The target is a MaoC-like domain-containing protein from the Parcubacteria group.

Target sequence: MRYHGRYFEEFTQGQEFSPPPFSISKREMEEFGRLTGDQNPLHTDAEFCRTEGLFRLPVVHGMATLSFAMGLADKAGVFRGTCLAFAGAQVRFLAPVYPGYALWAKLTVQEVVDLKDKPYGLVNFHLVVEDATKRVLEATLGILVARRAAALKMGKGPDDPAPPRTDMPMWGHAMTGDPT

Starting minibinder: MTEEERFKEFVEAQIERMIDNGDDFLKYGFPIEKDGKQRVLKLYLQPDDENGSIKVYIREVDYSDFEDY

The predicted pose of the binder on its target:
């Protein structure tokens, strides 16, 4: 089955993508800690948080919040199969995220950079993650995205590659809905 | 989007996830603002095996009292 991510030529400045709202469960937080080795008492020890930490309860790893938001964007088909590499990231963690709390992510195309002699271009995204009341994370993410022409050169099958989808998945539809 | 619209959107998305993943019981916190204070709606989603439905339980707590995850 072929993937249906957007090619570089299909991104324009100002496009927005809003995956379905999500949360990060306590189990998922614990699994992320085991997987990555980050067992800091900030994430694992309620007594430490209450007595010595900045927060009263263990908080989700900031990097886990980023990772889950990007995974949802990928699942919505924004760049699945067309993302070749991450070129860079700047992340600000603005508020604690507790396990189970409702979160919304919005990804906006901030800049499209033509890398002329490369089989890919650079798309700079702005990511915002909010809970129901406030912004918790903000990031700028550079992604190298395949060109349609480069994908055709790599296709040696009998036919053209499947065309990119012209509609978004129901949660990946780009909207400019609240520009005010 | 209103708090009520965000709440509905969130619950529907989590119900879809629960069905897709086959989860047995899920707990969520949904922050709200009430009378100038930040509070949390504590949500419990549980499959109802006998009826093929999902039970939703809601309890309002103080923002910093969400200790029983």
């Amino acid at each position: 089955m072929r993937y249906h991510g957007r090619y570089f030529e299909e991104f324009t400045q100002g496009q927005e993508f809003s995956p379905p709202p999500f949360s990060i469960s306590k189990r998922e937080m614990e699994e992320f800690g085991r997987l990555t080795g980050d067992q800091n008492p900030l994430h694992t020890d309620a007594e430490f948080c209450r007595t010595e930490g900045l927060f009263r309860l263990p908080v989700v790893h900031g990097m886990a919040t980023l990772s889950f938001a990007m995974g949802l964007a990928d699942k919505a088909g924004v760049f699945r199969g067309t993302c070749l590499a991450f070129a860079g990231a700047q992340v600000r963690f603005l508020a604690p995220v507790y396990p189970g709390y409702a979160l919304w992510a919005k990804l906006t195309v901030q800049e499209v950079v033509d890398l002329k002699d490369k089989p890919y271009g650079l798309v700079n995204f702005h990511l915002v993650v909010e809970d129901a009341t406030k912004r918790v994370l903000e990031a700028t993410l550079g992604i190298l995205v395949a060109r349609r022409a480069a994908a055709l050169k790599m296709g040696k099958g009998p036919d053209d590659p499947a065309p990119p989808r012209t509609d978004m998945p129901m949660w990946g539809h780009a909207m400019t809905g609240d520009p005010t | 989007m209103t708090e009520e619209e965000r709440f509905k959107e969130f619950v529907e998305a989590q119900i879809e996830r629960m069905i897709d993943n086959g989860d047995d019981f899920l707990k969520y916190g949904f922050p709200i603002e009430k009378d100038g204070k930040q509070r949390v709606l504590k949500l419990y989603l549980q499959p109802d095996d006998e009826n093929g439905s999902i039970k939703v339980y809601i309890r309002e707590v103080d923002y910093s009292d969400f200790e029983d995850y």

Nothing here is measured: every structure and every outcome is a computed prediction.

The first variant, G29F/S64A, changes Gly29 in the binder's first strand and Ser64 in a loop. The starting design has no reliable placement on the target, so neither residue has contacts to report. True or false: these swaps cost the binder some binding?

Prediction: False; it gains binding and becomes the running best. Phe29 pairs its backbone with target Gly100 and Ala102 and rests against Tyr101, while Ala64's backbone hydrogen-bonds to target Arg56. The ring may help seat the strand, but neither swap can claim the credit alone.

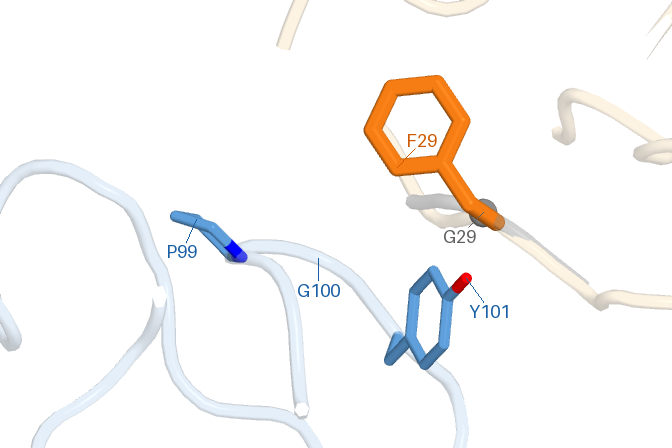
G29F, with the old side chain in gray, the new one in orange, and target Pro99, Gly100 and Tyr101 in blue. Each close-up shows one of several predicted models, with close polar atoms joined by dashes; the text follows the consensus of the predictions, so the two can differ.

Gln38, in the binder's second strand, just grazes target Lys134. Is Q38W a swap I'd regret ordering?

Prediction: Probably; binding gets worse. The binder no longer settles into a dependable pose, so there are no contacts to explain why.

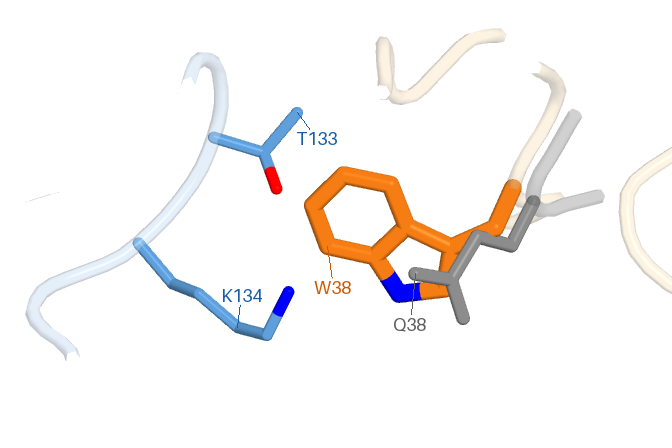
Q38W, overlaid on the earlier design's pose, near target Thr133 and Lys134.

Binder loop residue Phe66 lies against target Tyr98 and Tyr101. Will F66M let the binder engage more strongly?

Prediction: No, about as strongly, so Phe66 stays. Methionine keeps the tyrosine contacts and reaches target Leu57, suggesting that a flexible hydrophobic side chain can stand in for the ring.

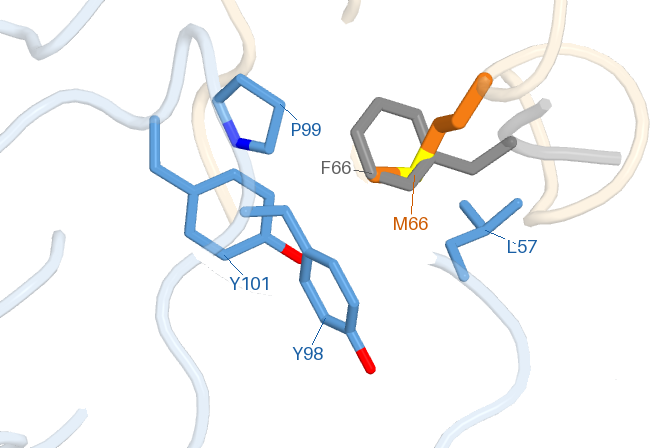
F66M among target Leu57, Tyr98, Pro99 and Tyr101.

Glu9, in the binder's first helix, touches target Pro21 and hydrogen-bonds to Trp104. Does E9Q compromise recognition?

Prediction: No, recognition improves, and Gln9 joins the running best. The contacts are unchanged and don't explain the gain. Possibly a neutral amide is cheaper than a charge to bury beside these largely nonpolar residues.

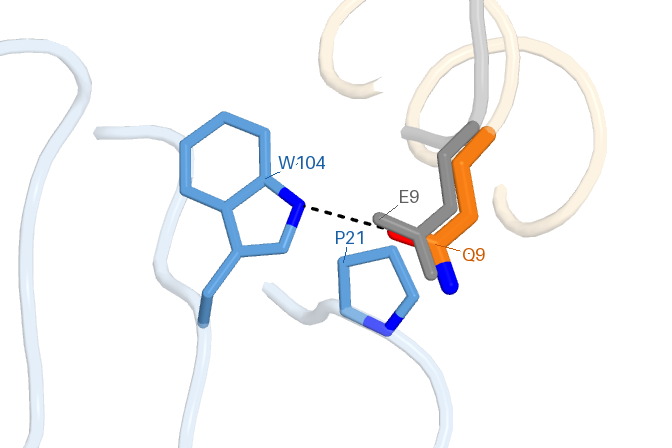
E9Q beside target Pro21 and Trp104.

Binder loop residue Tyr63 leans on target Arg56. Does Y63F compromise binding?

Prediction: It doesn't; it strengthens it, and the swap is kept. Phe63 still meets Arg56, adds a backbone hydrogen bond to it, and touches target Tyr98. Dropping the hydroxyl may let the loop sit more snugly.

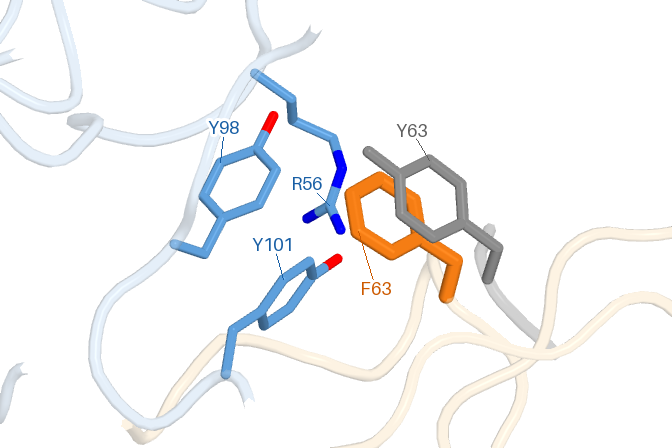
Y63F with target Arg56, Tyr98 and Tyr101.

The binder's terminal Tyr69 contacts target Lys26, Leu57 and Pro99 and hydrogen-bonds to the Pro58 backbone. What's the binding outcome of Y69L?

Prediction: A large reduction. Leucine keeps Leu57 and Pro99 but loses Lys26 and the hydrogen bond. Binder Phe63 and Phe66 also lose their backbone bonds to target Arg56, so the tyrosine may anchor the whole loop.

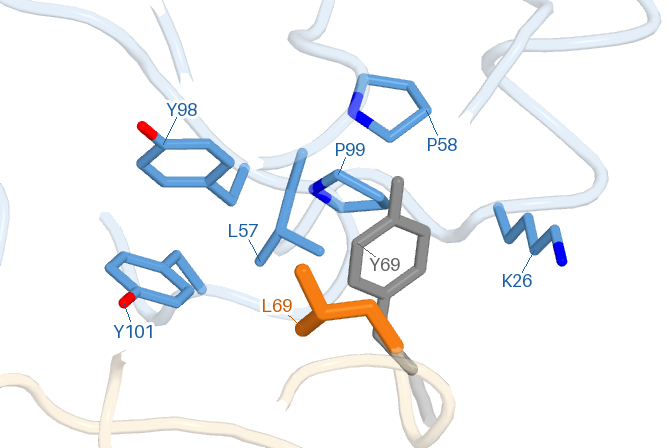
Y69L near target Lys26, Leu57, Pro58 and Pro99.

Pro31, in the binder's first strand, nestles against target Tyr101, Asp131 and Ala132. True or false: P31H costs some binding?

Prediction: True, and the loss is large. Histidine gives up Ala132, and some of the loop's bonds to target Arg56 disappear. Compact proline probably fits where a larger, polar ring cannot sit without disturbing the rest.

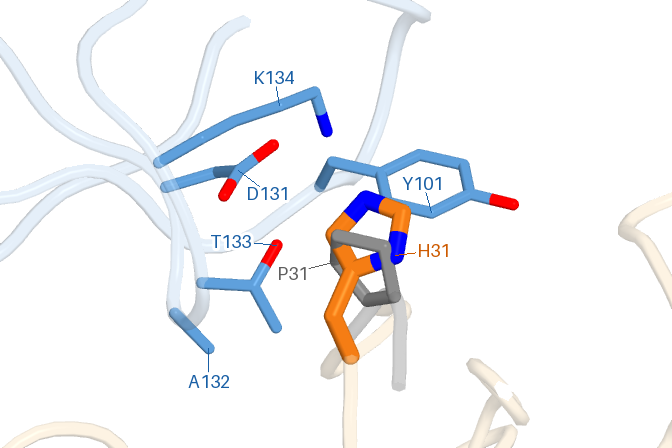
P31H beside target Tyr101, Asp131 and Ala132.

Besides pairing through its backbone, binder Phe29 now covers target Pro99, Gly100 and Tyr101. Would I regret ordering F29L?

Prediction: Probably; binding weakens. Leucine preserves the pairing but misses Pro99, and binder Phe66 comes away from target Tyr98 and Tyr101. A broad, flat ring may support this aromatic cluster better than a branched chain does.

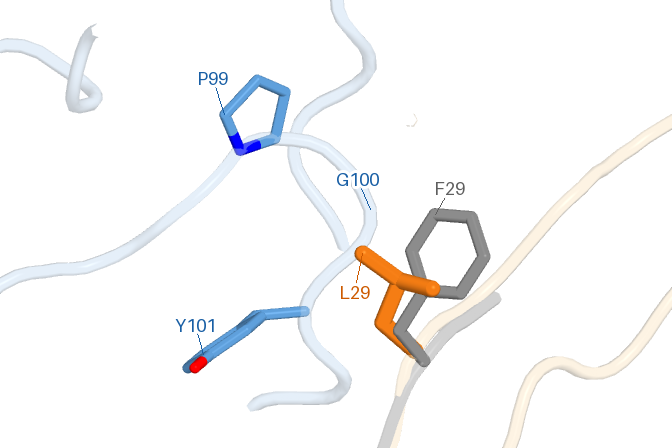
F29L against target Pro99, Gly100 and Tyr101.

R6K/F29G removes that same ring and changes Arg6, in the binder's first helix, which lies on target Trp104 and forms a salt bridge with Glu130. Will this variant engage more strongly?

Prediction: No, far less strongly. Lys6 retains arginine's contacts, whereas Gly29 keeps only the backbone pairing. That points toward the missing ring, although the swaps aren't tested separately.

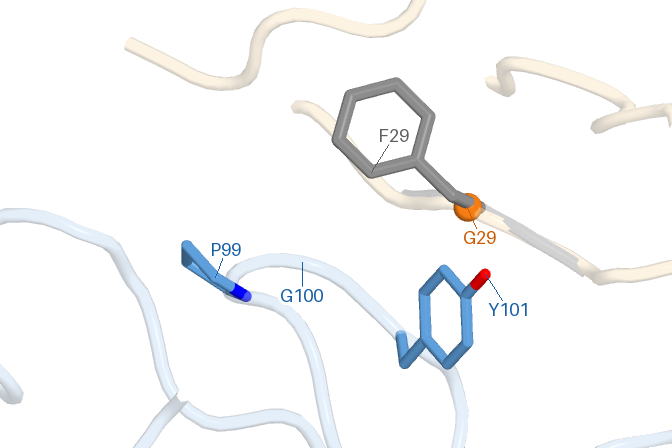
F29G with target Pro99, Gly100 and Tyr101.

R6W/F29L again replaces binder Arg6, on target Trp104 and Glu130, and binder Phe29, on target Pro99 through Tyr101. Does it compromise recognition?

Prediction: Yes, severely, and more than F29L alone. Trp6 touches Trp104 but cannot form the salt bridge. The binder shifts, and its Gln9 loses target Pro21 and Trp104. The extra damage plausibly comes from tryptophan's bulk, the lost charge, or both.

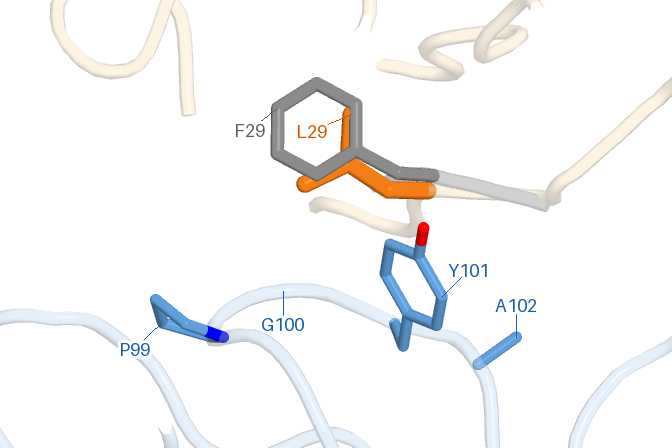
F29L near target Pro99, Gly100, Tyr101 and Ala102.

Tyr28, in the binder's first strand, sits against target Ser23. Does Y28W hurt binding?

Prediction: Yes, badly. No trustworthy pose emerges. The larger indole may not fit beside the paired backbone, but that is only a guess.

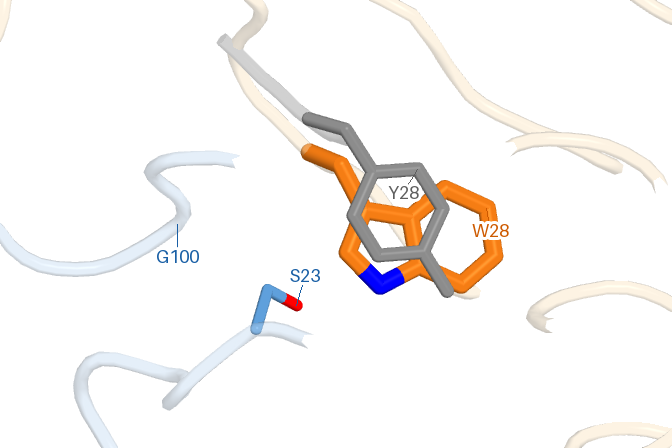
Y28W with target Ser23 and Gly100.

Back at the binder's tail, Tyr69 spans target Lys26, Leu57, Pro58 and Pro99. What does Y69A do to binding?

Prediction: It brings a large reduction. Alanine makes no lasting contact, and the same bonds to target Arg56 vanish as with leucine. Both results suggest that this spot needs tyrosine's reach and hydrogen bonding.

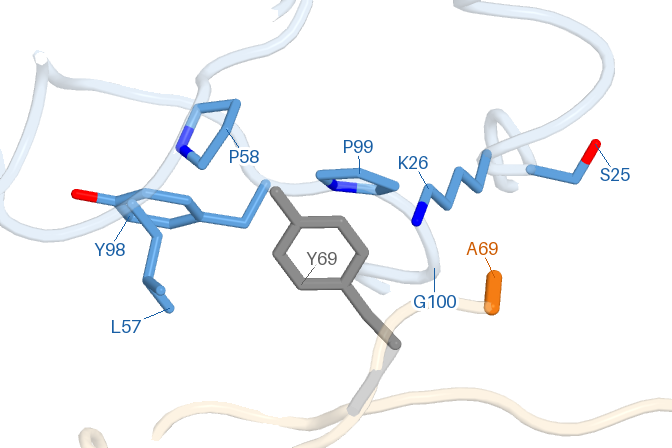
Y69A near target Lys26, Leu57, Pro58 and Pro99.

Phe10, in the binder's first helix, is surrounded by target Pro21, Phe22, Ser23, Ala102 and Trp104. True or false: F10Y costs some binding?

Prediction: True, a great deal. Tyrosine keeps those neighbors and even hydrogen-bonds to Ser23, yet binder Phe29, Pro31 and Phe63 each lose an interaction. Making room for the hydroxyl may nudge the rest of the binder out of place.

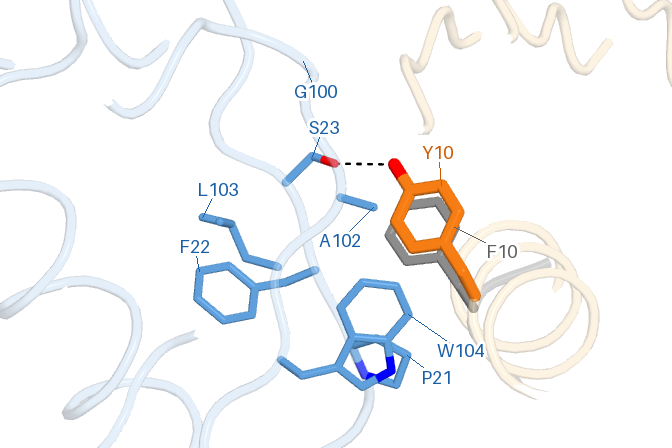
F10Y among target Pro21, Phe22, Ser23, Ala102 and Trp104.

One helical turn along, binder Ala13 touches target Pro21. Is A13V an order I'd regret?

Prediction: No, it improves binding and enters the running best. Valine reaches target Pro20 as well as Pro21. The added nonpolar contact seems to outweigh losing binder Gln14's hydrogen bond to Pro21 and binder Phe29's contact with target Pro99.

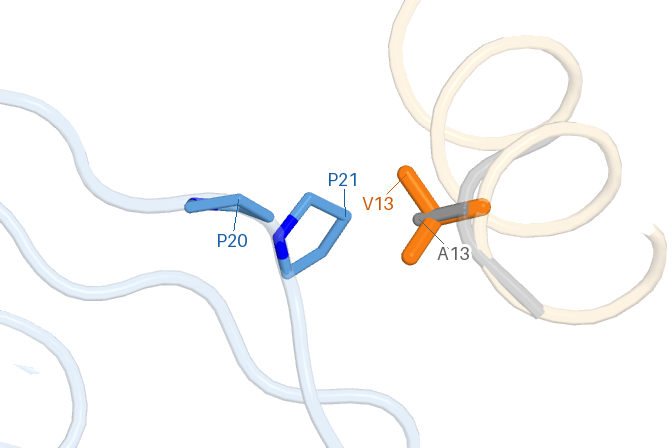
A13V beside target Pro20 and Pro21.

Glu33, in the binder's first strand, only brushes target Thr133. Will E33I make the binder engage more strongly?

Prediction: No, far less strongly. Isoleucine is just as marginal at Thr133, so local contacts don't explain the drop. Elsewhere, binder Phe63, Ala64 and Phe66 lose their backbone bonds to target Arg56.

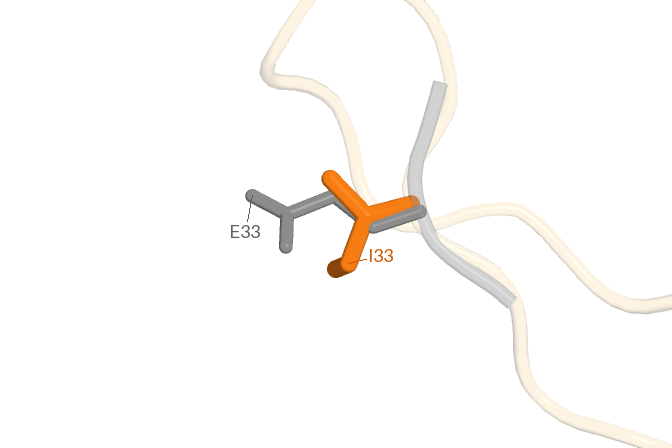
E33I, with no target residue near enough to be drawn.

L26A/F29G changes the binder's first strand at Leu26, which has no persistent target contact, and Phe29, which rests on target Gly100 and Tyr101. Does it compromise recognition?

Prediction: Yes, recognition suffers. Ala26 likewise has no steady partner, Gly29 keeps only its backbone pairing, and the loop's bonds to target Arg56 are lost. The missing ring is again a likely cause, though L26A may contribute.

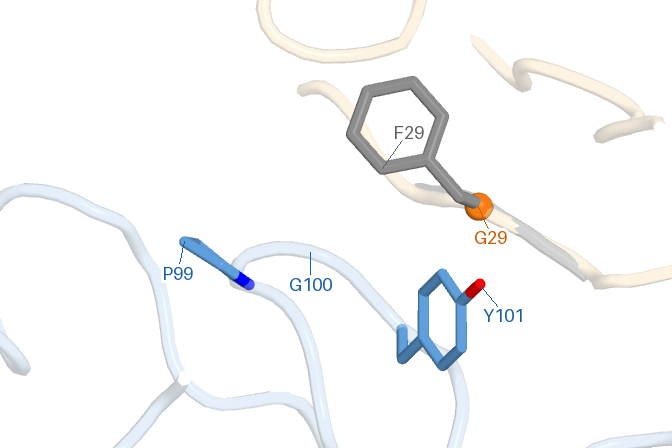
F29G alongside target Pro99, Gly100 and Tyr101.

The best design overall carries E9Q/A13V/G29F/Y63F/S64A. It has a confidently modelled interface and is predicted to bind far better than the start.

Final sequence: MTEEERFKQFVEVQIERMIDNGDDFLKYFFPIEKDGKQRVLKLYLQPDDENGSIKVYIREVDFADFEDY

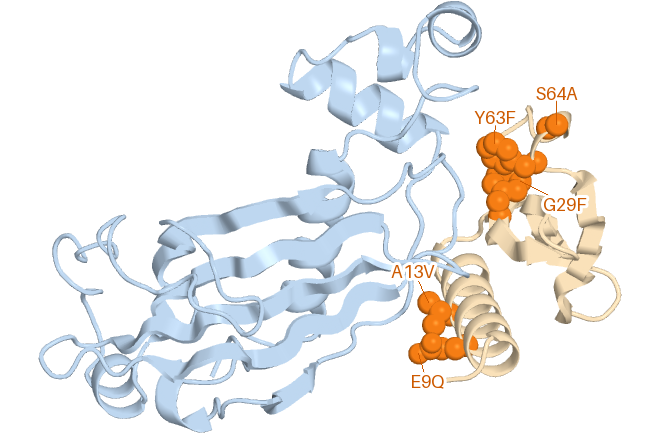
The final complex, with the target in pale blue, the binder in pale orange and the side chains that differ from the start as orange spheres.

So what does this target want? On the binder's first helix, the predictions favor neutral Gln9 and nonpolar Phe10 and Val13 over the target surface around Pro20, Pro21 and Trp104, with positive Arg6 facing target Glu130. On the binder's first strand, they favor Phe29 pairing with target Gly100 and Ala102 while covering Tyr101, flanked by binder Tyr28, Phe30 and compact Pro31. In the binder's tail, they favor backbone bonds to target Arg56, phenylalanine at 63, a hydrophobic residue such as phenylalanine or methionine at 66, and tyrosine at 69 reaching the target's Pro58 backbone.

The predictions argue against shrinking binder positions 29 or 69, adding a hydroxyl at 10, placing histidine at 31, or introducing tryptophan at 28, 38 and probably 6. Even the interface's edge calls for care, since isoleucine at 33 sharply lowers predicted binding while hardly meeting the target.